The target was a KaiC domain-containing protein.

Target sequence: MKRKKGCLNLRNDGMISTGLPYLDKLLGGGFPKNTVILISGGPGAGKTLFSLNFLLEGAKKGEKSCYISLMENKDELLRACKGIRSLENVENYINKNFVIQGMELSENESNRTFNMKSFVNLLNQYPQIDRVVIDNVNKLLLYAADKKKYRRYFSDLVKELKKRFSCSLIICESVDTDSGNGEAYECDGVIKLSFIELEEKPKRILEVHKLRYSSFEPMVPHEFVVGKEGLKLKKTTVI

Starting nanobody (both chains numbered sequentially): EVQLVESGGGVVQPGGSLRLSCVASRITFSSNTMAWYRQTPGNQRDWLATISARGDTYYADSVKGRFTVSRDNAKNTVYLQMNSLRPEDTALYYCRDPFRDYWGQGTLVTVSS

The two are predicted to dock like this:
Amino acid sequence: MKRKKGCLNLRNDGMISTGLPYLDKLLGGGFPKNTVILISGGPGAGKTLFSLNFLLEGAKKGEKSCYISLMENKDELLRACKGIRSLENVENYINKNFVIQGMELSENESNRTFNMKSFVNLLNQYPQIDRVVIDNVNKLLLYAADKKKYRRYFSDLVKELKKRFSCSLIICESVDTDSGNGEAYECDGVIKLSFIELEEKPKRILEVHKLRYSSFEPMVPHEFVVGKEGLKLKKTTVI
Amino acid sequence: EVQLVESGGGVVQPGGSLRLSCVASRITFSSNTMAWYRQTPGNQRDWLATISARGDTYYADSVKGRFTVSRDNAKNTVYLQMNSLRPEDTALYYCRDPFRDYWGQGTLVTVSS
């Protein structure tokens, strides 16, 4: 039997490492290239840590990573990163190939409206970014005129991200799969982070609910551990 | 140790032109993205234009068609050619390396009759 019957070695070609080795293994190398992944979860479930770790993995590989925060200004987010032990290495990449960019929306600015043109101008300040994180979509919802316009904004955002970046994460604060406004449908993938009580101890859980362009069948919850050396996805299932 | 120094600011009448320069020291300029910003009193710095290491250019809508960013890597210099100047273009103009977050001291442009 010939080994060259048109089967190319595509192992990790076009795949973007998640920064979690076991998750990469489960996904056949990581996230497919040019995808947008929704990171959903309640308070304290690890969405920010997961997303910063994803960007740090890119920066370690020499990629350009950008964290766009709608929640805090740049200085506040940098302070938060310095306070998180598992993300100490982020400082080695800040002001090199890891950018944290705040985008504040003030309630006192009566005519200031978030729109796609303003967002594109922000992106154009940093050409050739490889990985991006948007933190978070709930802020966009607060500033939309109604749910229909929000759905249009979100759809246009996903389209723009897929066109520009190797892989993008969108953070959604929710105990459900999304905010109830269709985000999970629009994205190429959905990862849900949650707390559950297991053996009378709270544990962080990661589930892959959806991933387009992948043969991975995500059905099993895994423990997501935040330790002194960083973040880790355990090989054993919790349920 | 990295220094960015803007020059070329001054007073000009509406409809006039100015060319700003930004000279960089102690970096390999040809590999860097460079950008121009401006600031009016009491406001955040506004992004105007970016030029990538490869020479690709990007402009804010407020200046597109009037301003042109360019670079001379042999001189470690980035330029902002400003044409058809308006009174609202009056500001302190900065160059920046956006990935390394280096800023110049700024050069003042005043557009008044």
């Amino acid at each position: 039997m010939k080994r060259k019957k048109g089967c190319l070695n595509l192992r990790n070609d076009g795949m973007i490492s998640t920064g979690l080795p076991y998750l990469d293994k489960l996904l056949g190398g990581g996230f497919p290239k040019n995808t947008v992944i929704l990171i959903s979860g309640g308070p304290g479930a690890g969405k920010t840590l997961f997303s910063l770790n994803f960007l740090l993995e890119g920066a370690k590989k020499g990629e350009k990573s950008c964290y766009i925060s709608l929640m805090e200004n740049k200085d506040e987010l940098l302070r938060a990163c310095k306070g998180i032990r598992s993300l100490e290495n982020v400082e080695n990449y800040i002001n090199k190939n890891f950018v944290i960019q705040g985008m504040e929306l003030s309630e006192n600015e009566s005519n200031r409206t978030f729109n796609m043109k303003s967002f594109v101008n922000l992106l154009n300040q940093y050409p050739q970014i490889d990985r991006v994180v948007i933190d978070n979509v709930n802020k966009l919802l607060l500033y939309a005129a109604d749910k229909k316009k929000y759905r249009r904004y979100f759809s246009d955002l996903v389209k723009e991200l897929k066109k520009r970046f190797s892989c993008s994460l969108i953070i959604c604060e929710s105990v459900d799969t999304d905010s109830g406004n269709g985000e999970a449908y629009e994205c190429d993938g959905v990862i849900k982070l949650s707390f559950i009580e297991l053996e009378e101890k709270p544990k962080r859980i990661l589930e892959v609910h959806k991933l387009r362009y992948s043969s991975f069948e995500p059905m099993v919850p895994h423990e997501f551990v935040v330790g002194k050396e960083g973040l880790k996805l355990k090989k054993t299932t919790v349920i | 140790e990295v220094q960015l120094v803007e020059s070329g600011g001054g007073v000009v009448q509406p409809g006039g032109s100015l060319r700003l320069s930004c000279v960089a020291s102690r970096i390999t300029f040809s590999s860097n993205t460079m950008a121009w910003y401006r600031q009016t009193p009491g406001n955040q710095r506004d992004w105007l234009a970016t030029i990538s290491a490869r020479g690709d250019t990007y402009y804010a809508d407020s200046v597109k068609g009037r301003f042109t960013v360019s670079r001379d890597n042999a001189k470690n210099t980035v330029y902002l050619q400003m044409n058809s100047l308006r009174p609202e273009d009056t500001a302190l103009y900065y160059c920046r390396d956006p990935f390394r977050d280096y800023w110049g001291q700024g050069t003042l442009v005043t557009v008044s009759s």

All structures and binding effects here were computational predictions, not experimental measurements.

## Variant 1

Thr33→Tyr + Tyr58→Gln was predicted to impair binding severely. In the starting design, the first incumbent, the binder's Thr33 (CDR1) and Tyr58 (CDR2) both rested against target Pro127, with Tyr58 also covering Asn124. The variant could not be placed reliably on the target. Crowding at 33 or losing the ring at 58 could have been responsible.

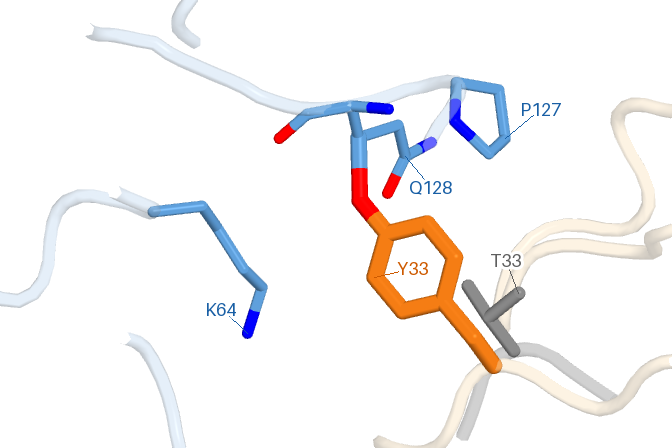
Thr33→Tyr near target Lys64, Pro127 and Gln128, with the old side chain gray, the new one orange and target residues blue. Here and below, any dashes link polar atoms that lie close in one sampled model; the description keeps to bonds found in a majority of the models.

## Variant 2

For Asp101→Trp, predicted binding moved sharply downward. This CDR3 aspartate had only grazed target Asn95, yet its replacement left no credible binding arrangement. So light a contact hardly explained the loss; the bulky indole may have crowded the interface or reshaped the loop.

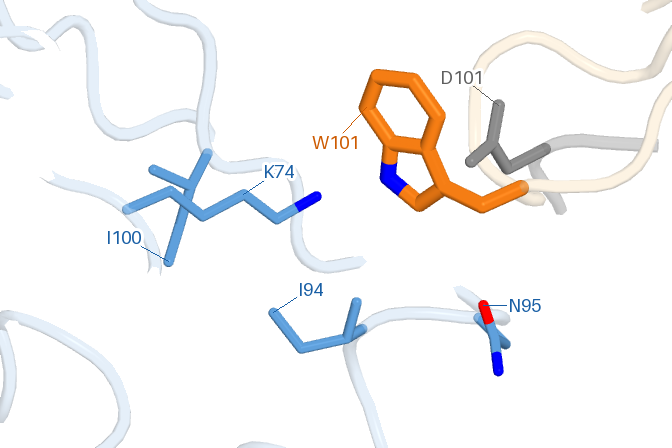
Asp101→Trp beside target Lys74, Ile94, Asn95 and Ile100.

## Variant 3

Phe99→Leu + Arg100→Gln, both in CDR3, yielded a binder expected to grip less firmly than the incumbent. Phe99 had nestled among target Lys64, Val99, Tyr126 and Ile129; leucine kept only Lys64 and picked up Asn97. Gln100 brushed target Asn95 and Lys96, much as arginine had brushed Asn95. Binder Thr33 gained a hydrogen bond to target Gln128, but binder Arg96 lost its bond to Tyr126. Poorer filling of the hydrophobic patch seemed the likeliest cause.

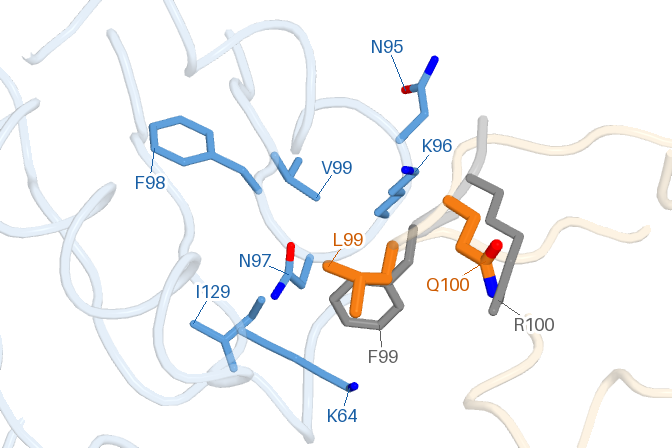
Phe99→Leu + Arg100→Gln among target Lys64, Asn95, Lys96, Asn97, Val99 and Ile129.

## Variant 4

The Arg54→Lys variant showed essentially unchanged binding in the prediction, and the incumbent stayed. Both long, positively charged side chains merely skimmed target Gln128 from CDR2, suggesting that arginine's guanidinium group did no special work there.

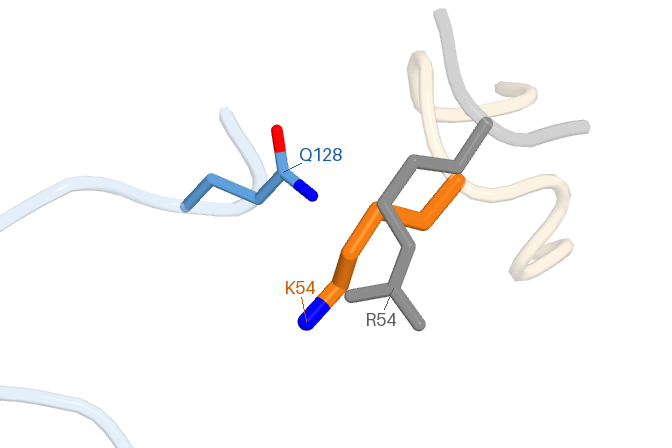
Arg54→Lys next to target Gln128.

## Variant 5

The Ser52→Thr variant's predicted affinity decreased. Serine, in CDR2, had made only glancing contact with target Pro127, whereas threonine pressed against both Pro127 and Gln128. The added contact did not account for the decline, though a β-branched side chain may have fitted the loop awkwardly.

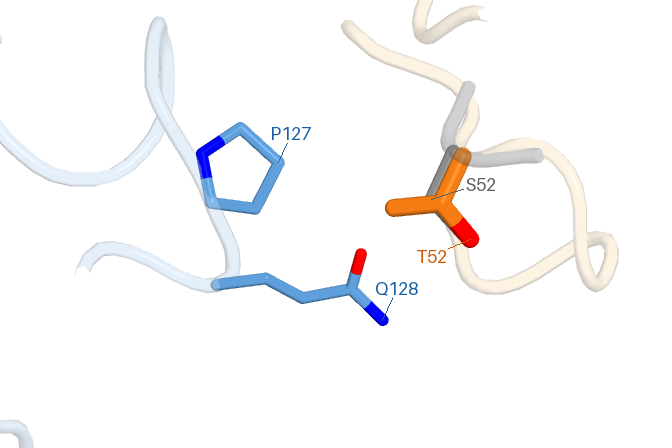
Ser52→Thr against target Pro127 and Gln128.

## Variant 6

Thr50→Asn + Pro98→Trp was expected to come out far behind the incumbent. Thr50 (CDR2) had lain against target Pro127, and Pro98 (CDR3) against Tyr126. The variant had no dependable placement. Asparagine offered less nonpolar surface, while tryptophan added bulk and removed proline's backbone constraint; either might have spoiled the fit.

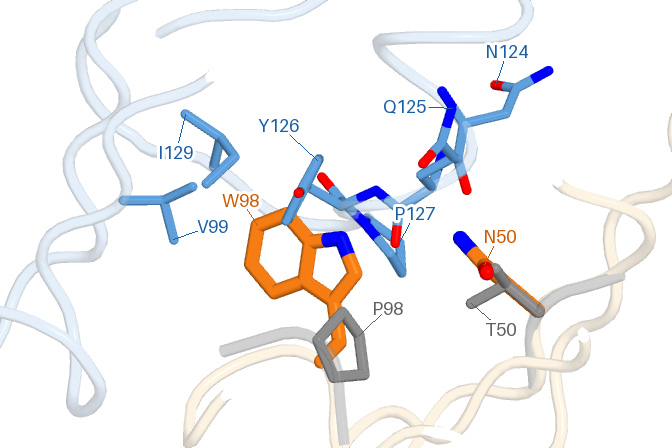
Thr50→Asn + Pro98→Trp, overlaid on the incumbent's pose, near target Val99, Asn124, Gln125, Tyr126, Pro127 and Ile129.

## Variant 7

Arg54→Leu + Arg96→Val probably weakened binding greatly, according to the model, which found no convincing complex. Arg54 had been marginal to target Gln128, but Arg96 in CDR3 had hydrogen-bonded to Tyr126, something a valine side chain cannot do. That made position 96 the stronger suspect, although the two substitutions were not separated.

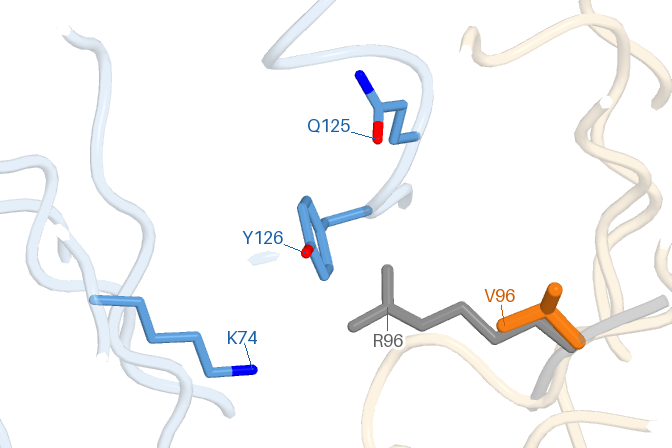
Arg96→Val, overlaid on the incumbent's pose, near target Lys74, Gln125 and Tyr126.

## Variant 8

With Phe99→Ala + Arg100→Tyr, the direction of predicted binding was steeply downward, and the binder's position became uncertain. Alanine's methyl group could hardly replace a ring spanning target Lys64, Val99, Tyr126 and Ile129. Arg100 had scarcely reached target Asn95, but harm from the incoming tyrosine could not be excluded.

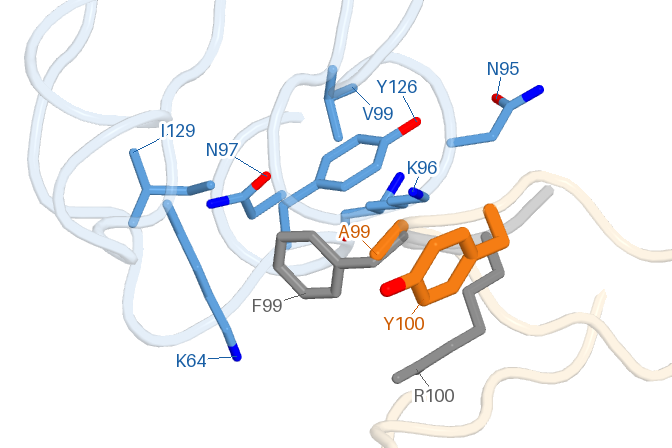
Phe99→Ala + Arg100→Tyr, overlaid on the incumbent's pose, near target Lys64, Asn95, Val99, Tyr126 and Ile129.

## Variant 9

Thr33→Ser + Phe99→Lys gave a binder with a much weaker predicted grip than the incumbent and no trustworthy pose. Serine lacked threonine's methyl group for meeting target Pro127. Lysine brought a positive charge to a largely hydrophobic patch already bordered by target Lys64. Both changes plausibly cost nonpolar packing.

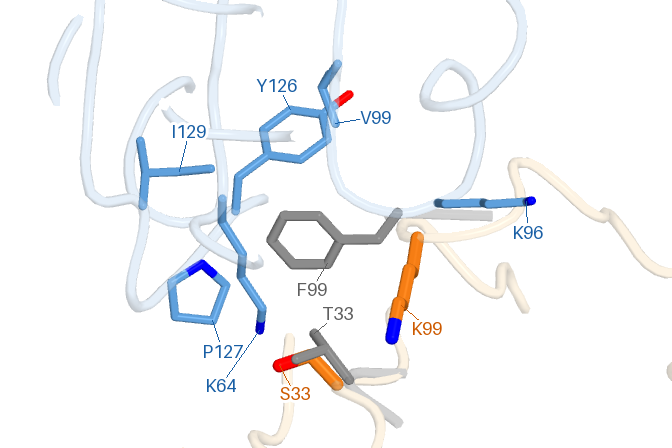
Thr33→Ser + Phe99→Lys, overlaid on the incumbent's pose, near target Lys64, Val99, Tyr126, Pro127 and Ile129.

## Variant 10

The Thr33→Val variant showed improved binding in the prediction and became the incumbent. Valine sat against target Pro127 just as threonine had. The two residues are nearly the same shape, but valine carries a methyl in place of the hydroxyl, which probably suited proline's nonpolar ring better.

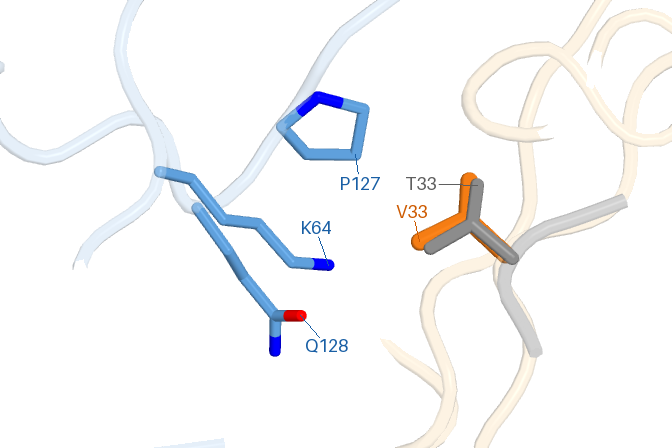
Thr33→Val near target Lys64, Pro127 and Gln128.

## Variant 11

The computed affinity of the Val33→Thr + Tyr58→Thr variant fell steeply. Position 33 slipped off target Pro127 and only brushed Gln128. Thr58 still met Asn124 and hydrogen-bonded to its backbone, but also lost Pro127. Binder Thr50 gained packing and a hydrogen bond to the backbone of target Gln125, and Phe99 reached Asn97. These additions apparently could not compensate for uncovering the proline.

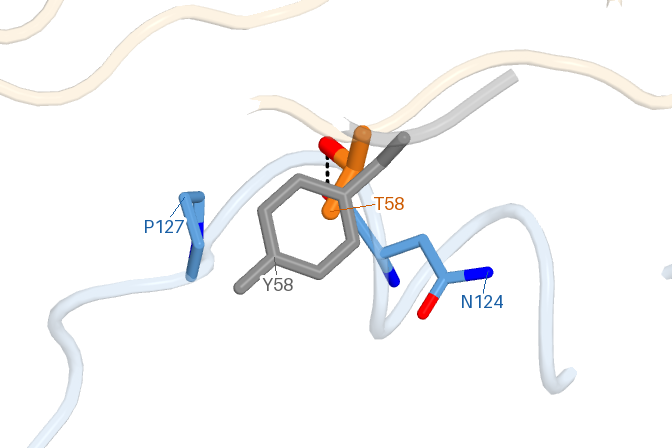
Tyr58→Thr beside target Asn124 and Pro127.

## Variant 12

Pro98→Ser + Asp101→Leu was forecast to finish well behind the incumbent by a wide margin, with no reliable complex. Pro98 had leaned on target Tyr126, and Asp101 had lightly touched Asn95. Serine may have loosened CDR3, while leucine removed a charge that might have supported the loop.

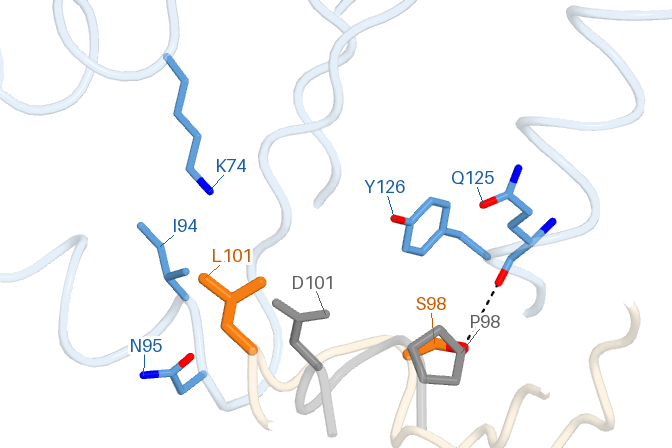
Pro98→Ser + Asp101→Leu near target Lys74, Ile94, Asn95, Gln125 and Tyr126.

## Variant 13

Tyr58→Asn + Arg96→Lys probably impaired binding, as modelled. Asn58 touched target Asn124 and hydrogen-bonded to its backbone but gave up Pro127. The binder's new Lys96 preserved the charge yet made no lasting target contact, losing the bond to Tyr126. New hydrogen bonds joined binder Thr50 to the target's Gln125 backbone, and the backbones of binder Ala53 and Asp101 to Gln128 and Asn95, respectively. Evidently these did not offset the losses.

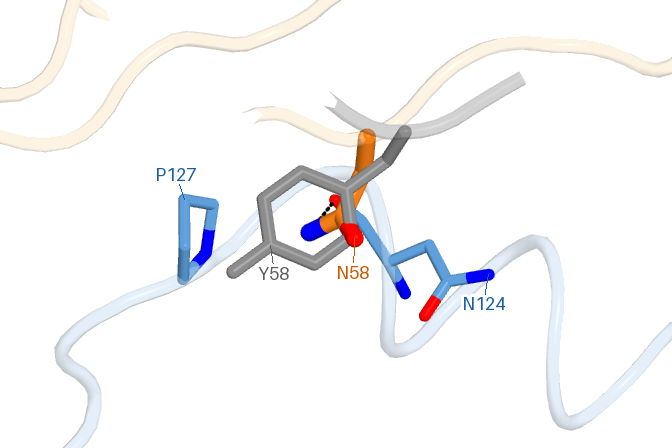
Tyr58→Asn beside target Asn124 and Pro127.

## Variant 14

For Pro98→Ile + Arg100→Ser, predicted binding went down. Isoleucine retained the contact with target Tyr126, and serine, like arginine, just reached Asn95. However, the binder's neighboring Phe99 came away from Tyr126, suggesting a shift in CDR3. Hydrogen bonds from binder Thr50 to the Gln125 backbone and from the Ala53 backbone to Gln128 appeared without rescuing the variant.

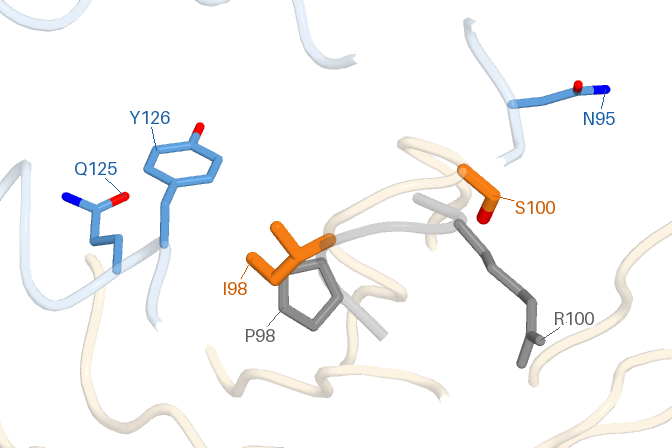
Pro98→Ile + Arg100→Ser near target Asn95, Gln125 and Tyr126.

## Variant 15

Ser52→Asp + Asp56→Gly, both in CDR2, produced a binder predicted to grip more firmly, and it replaced the incumbent. Asp52 settled against target Pro127 and Gln128, which serine had only skirted, and binder Arg100 now packed against Asn95. Position 56 had no persistent target contact before or after. Threonine at 52 had made similar contacts and fared worse, so packing alone was an insufficient explanation; aspartate's unbranched β-carbon or glycine's flexibility may have helped.

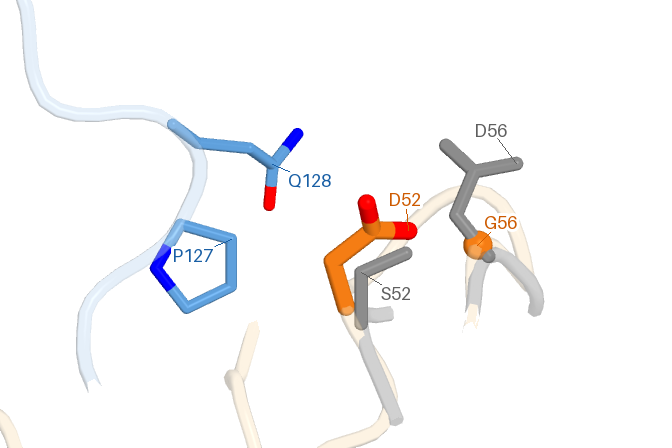
Ser52→Asp + Asp56→Gly near target Pro127 and Gln128.

## Variant 16

The Ala53→Thr + Gly56→Arg variant showed stronger predicted binding and became the incumbent. In CDR2, Thr53 kept alanine's backbone hydrogen bond to target Gln128 and added a side-chain hydrogen bond and packing against the same residue. Arg56 made faint contact with Gln128, where glycine had made no steady one. Threonine's hydroxyl was a natural partner for the glutamine amide, though neither substitution was tried alone.

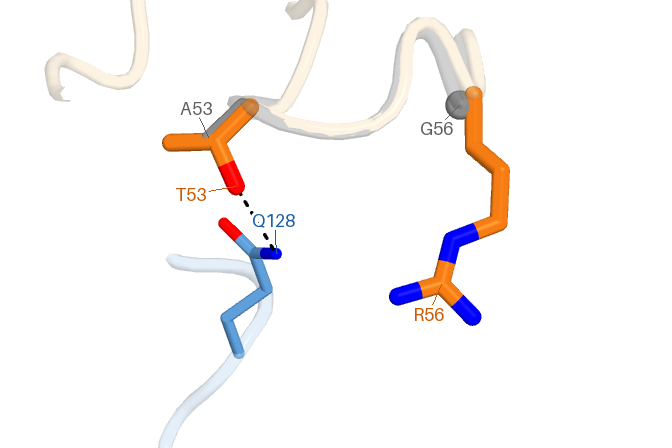
Ala53→Thr + Gly56→Arg beside target Gln128.

## The resulting design

Variant 16 was the best overall, carrying Thr33→Val, Ser52→Asp, Ala53→Thr and Asp56→Arg (by way of glycine). It had a confidently modelled interface and was predicted to bind far better than the starting nanobody.

Final sequence: EVQLVESGGGVVQPGGSLRLSCVASRITFSSNVMAWYRQTPGNQRDWLATIDTRGRTYYADSVKGRFTVSRDNAKNTVYLQMNSLRPEDTALYYCRDPFRDYWGQGTLVTVSS

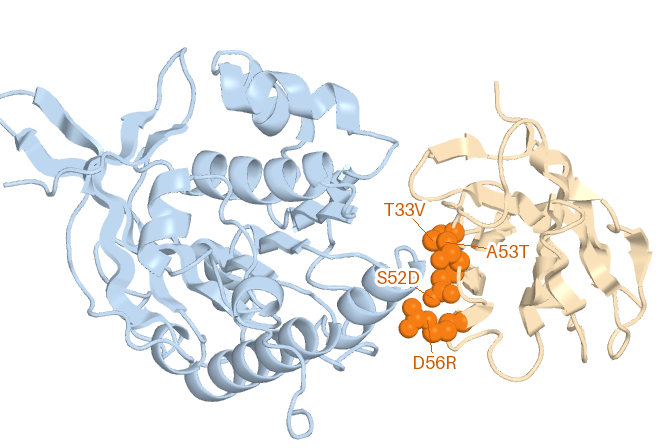
The final complex, with the target pale blue, the binder pale orange and side chains differing from the start as orange spheres.

## What the target wanted

The predictions favored nonpolar cover for the target's loop residue Pro127, supplied by binder Val33, Thr50 and Tyr58. Compact, hydrophobic valine was the one individually demonstrated gain. Beside it, target Gln128 was best served by small polar residues, Asp52 and Thr53, although each arrived alongside a change at 56.

In CDR3, the predictions favored aromatic Phe99 over target Lys64, Val99, Tyr126 and Ile129, with rigid Pro98 and hydrogen-bonding Arg96 at Tyr126. Three framework residues, never varied, completed the interface along a target helix: Tyr37 hydrogen-bonded to Gln125, Trp47 lay across Asn121, Asn124 and Gln125, and Asp61 formed a salt bridge with Lys117.

Binder position 54 tolerated lysine, but the predictions disfavored threonine at 52 and tryptophan at 101. Every variant that replaced Tyr58, Arg96, Pro98, Phe99 or Arg100 also fell behind, though always with a second substitution present. Above all, they argued against trading away packing on Pro127 and Tyr126 for extra hydrogen bonds elsewhere.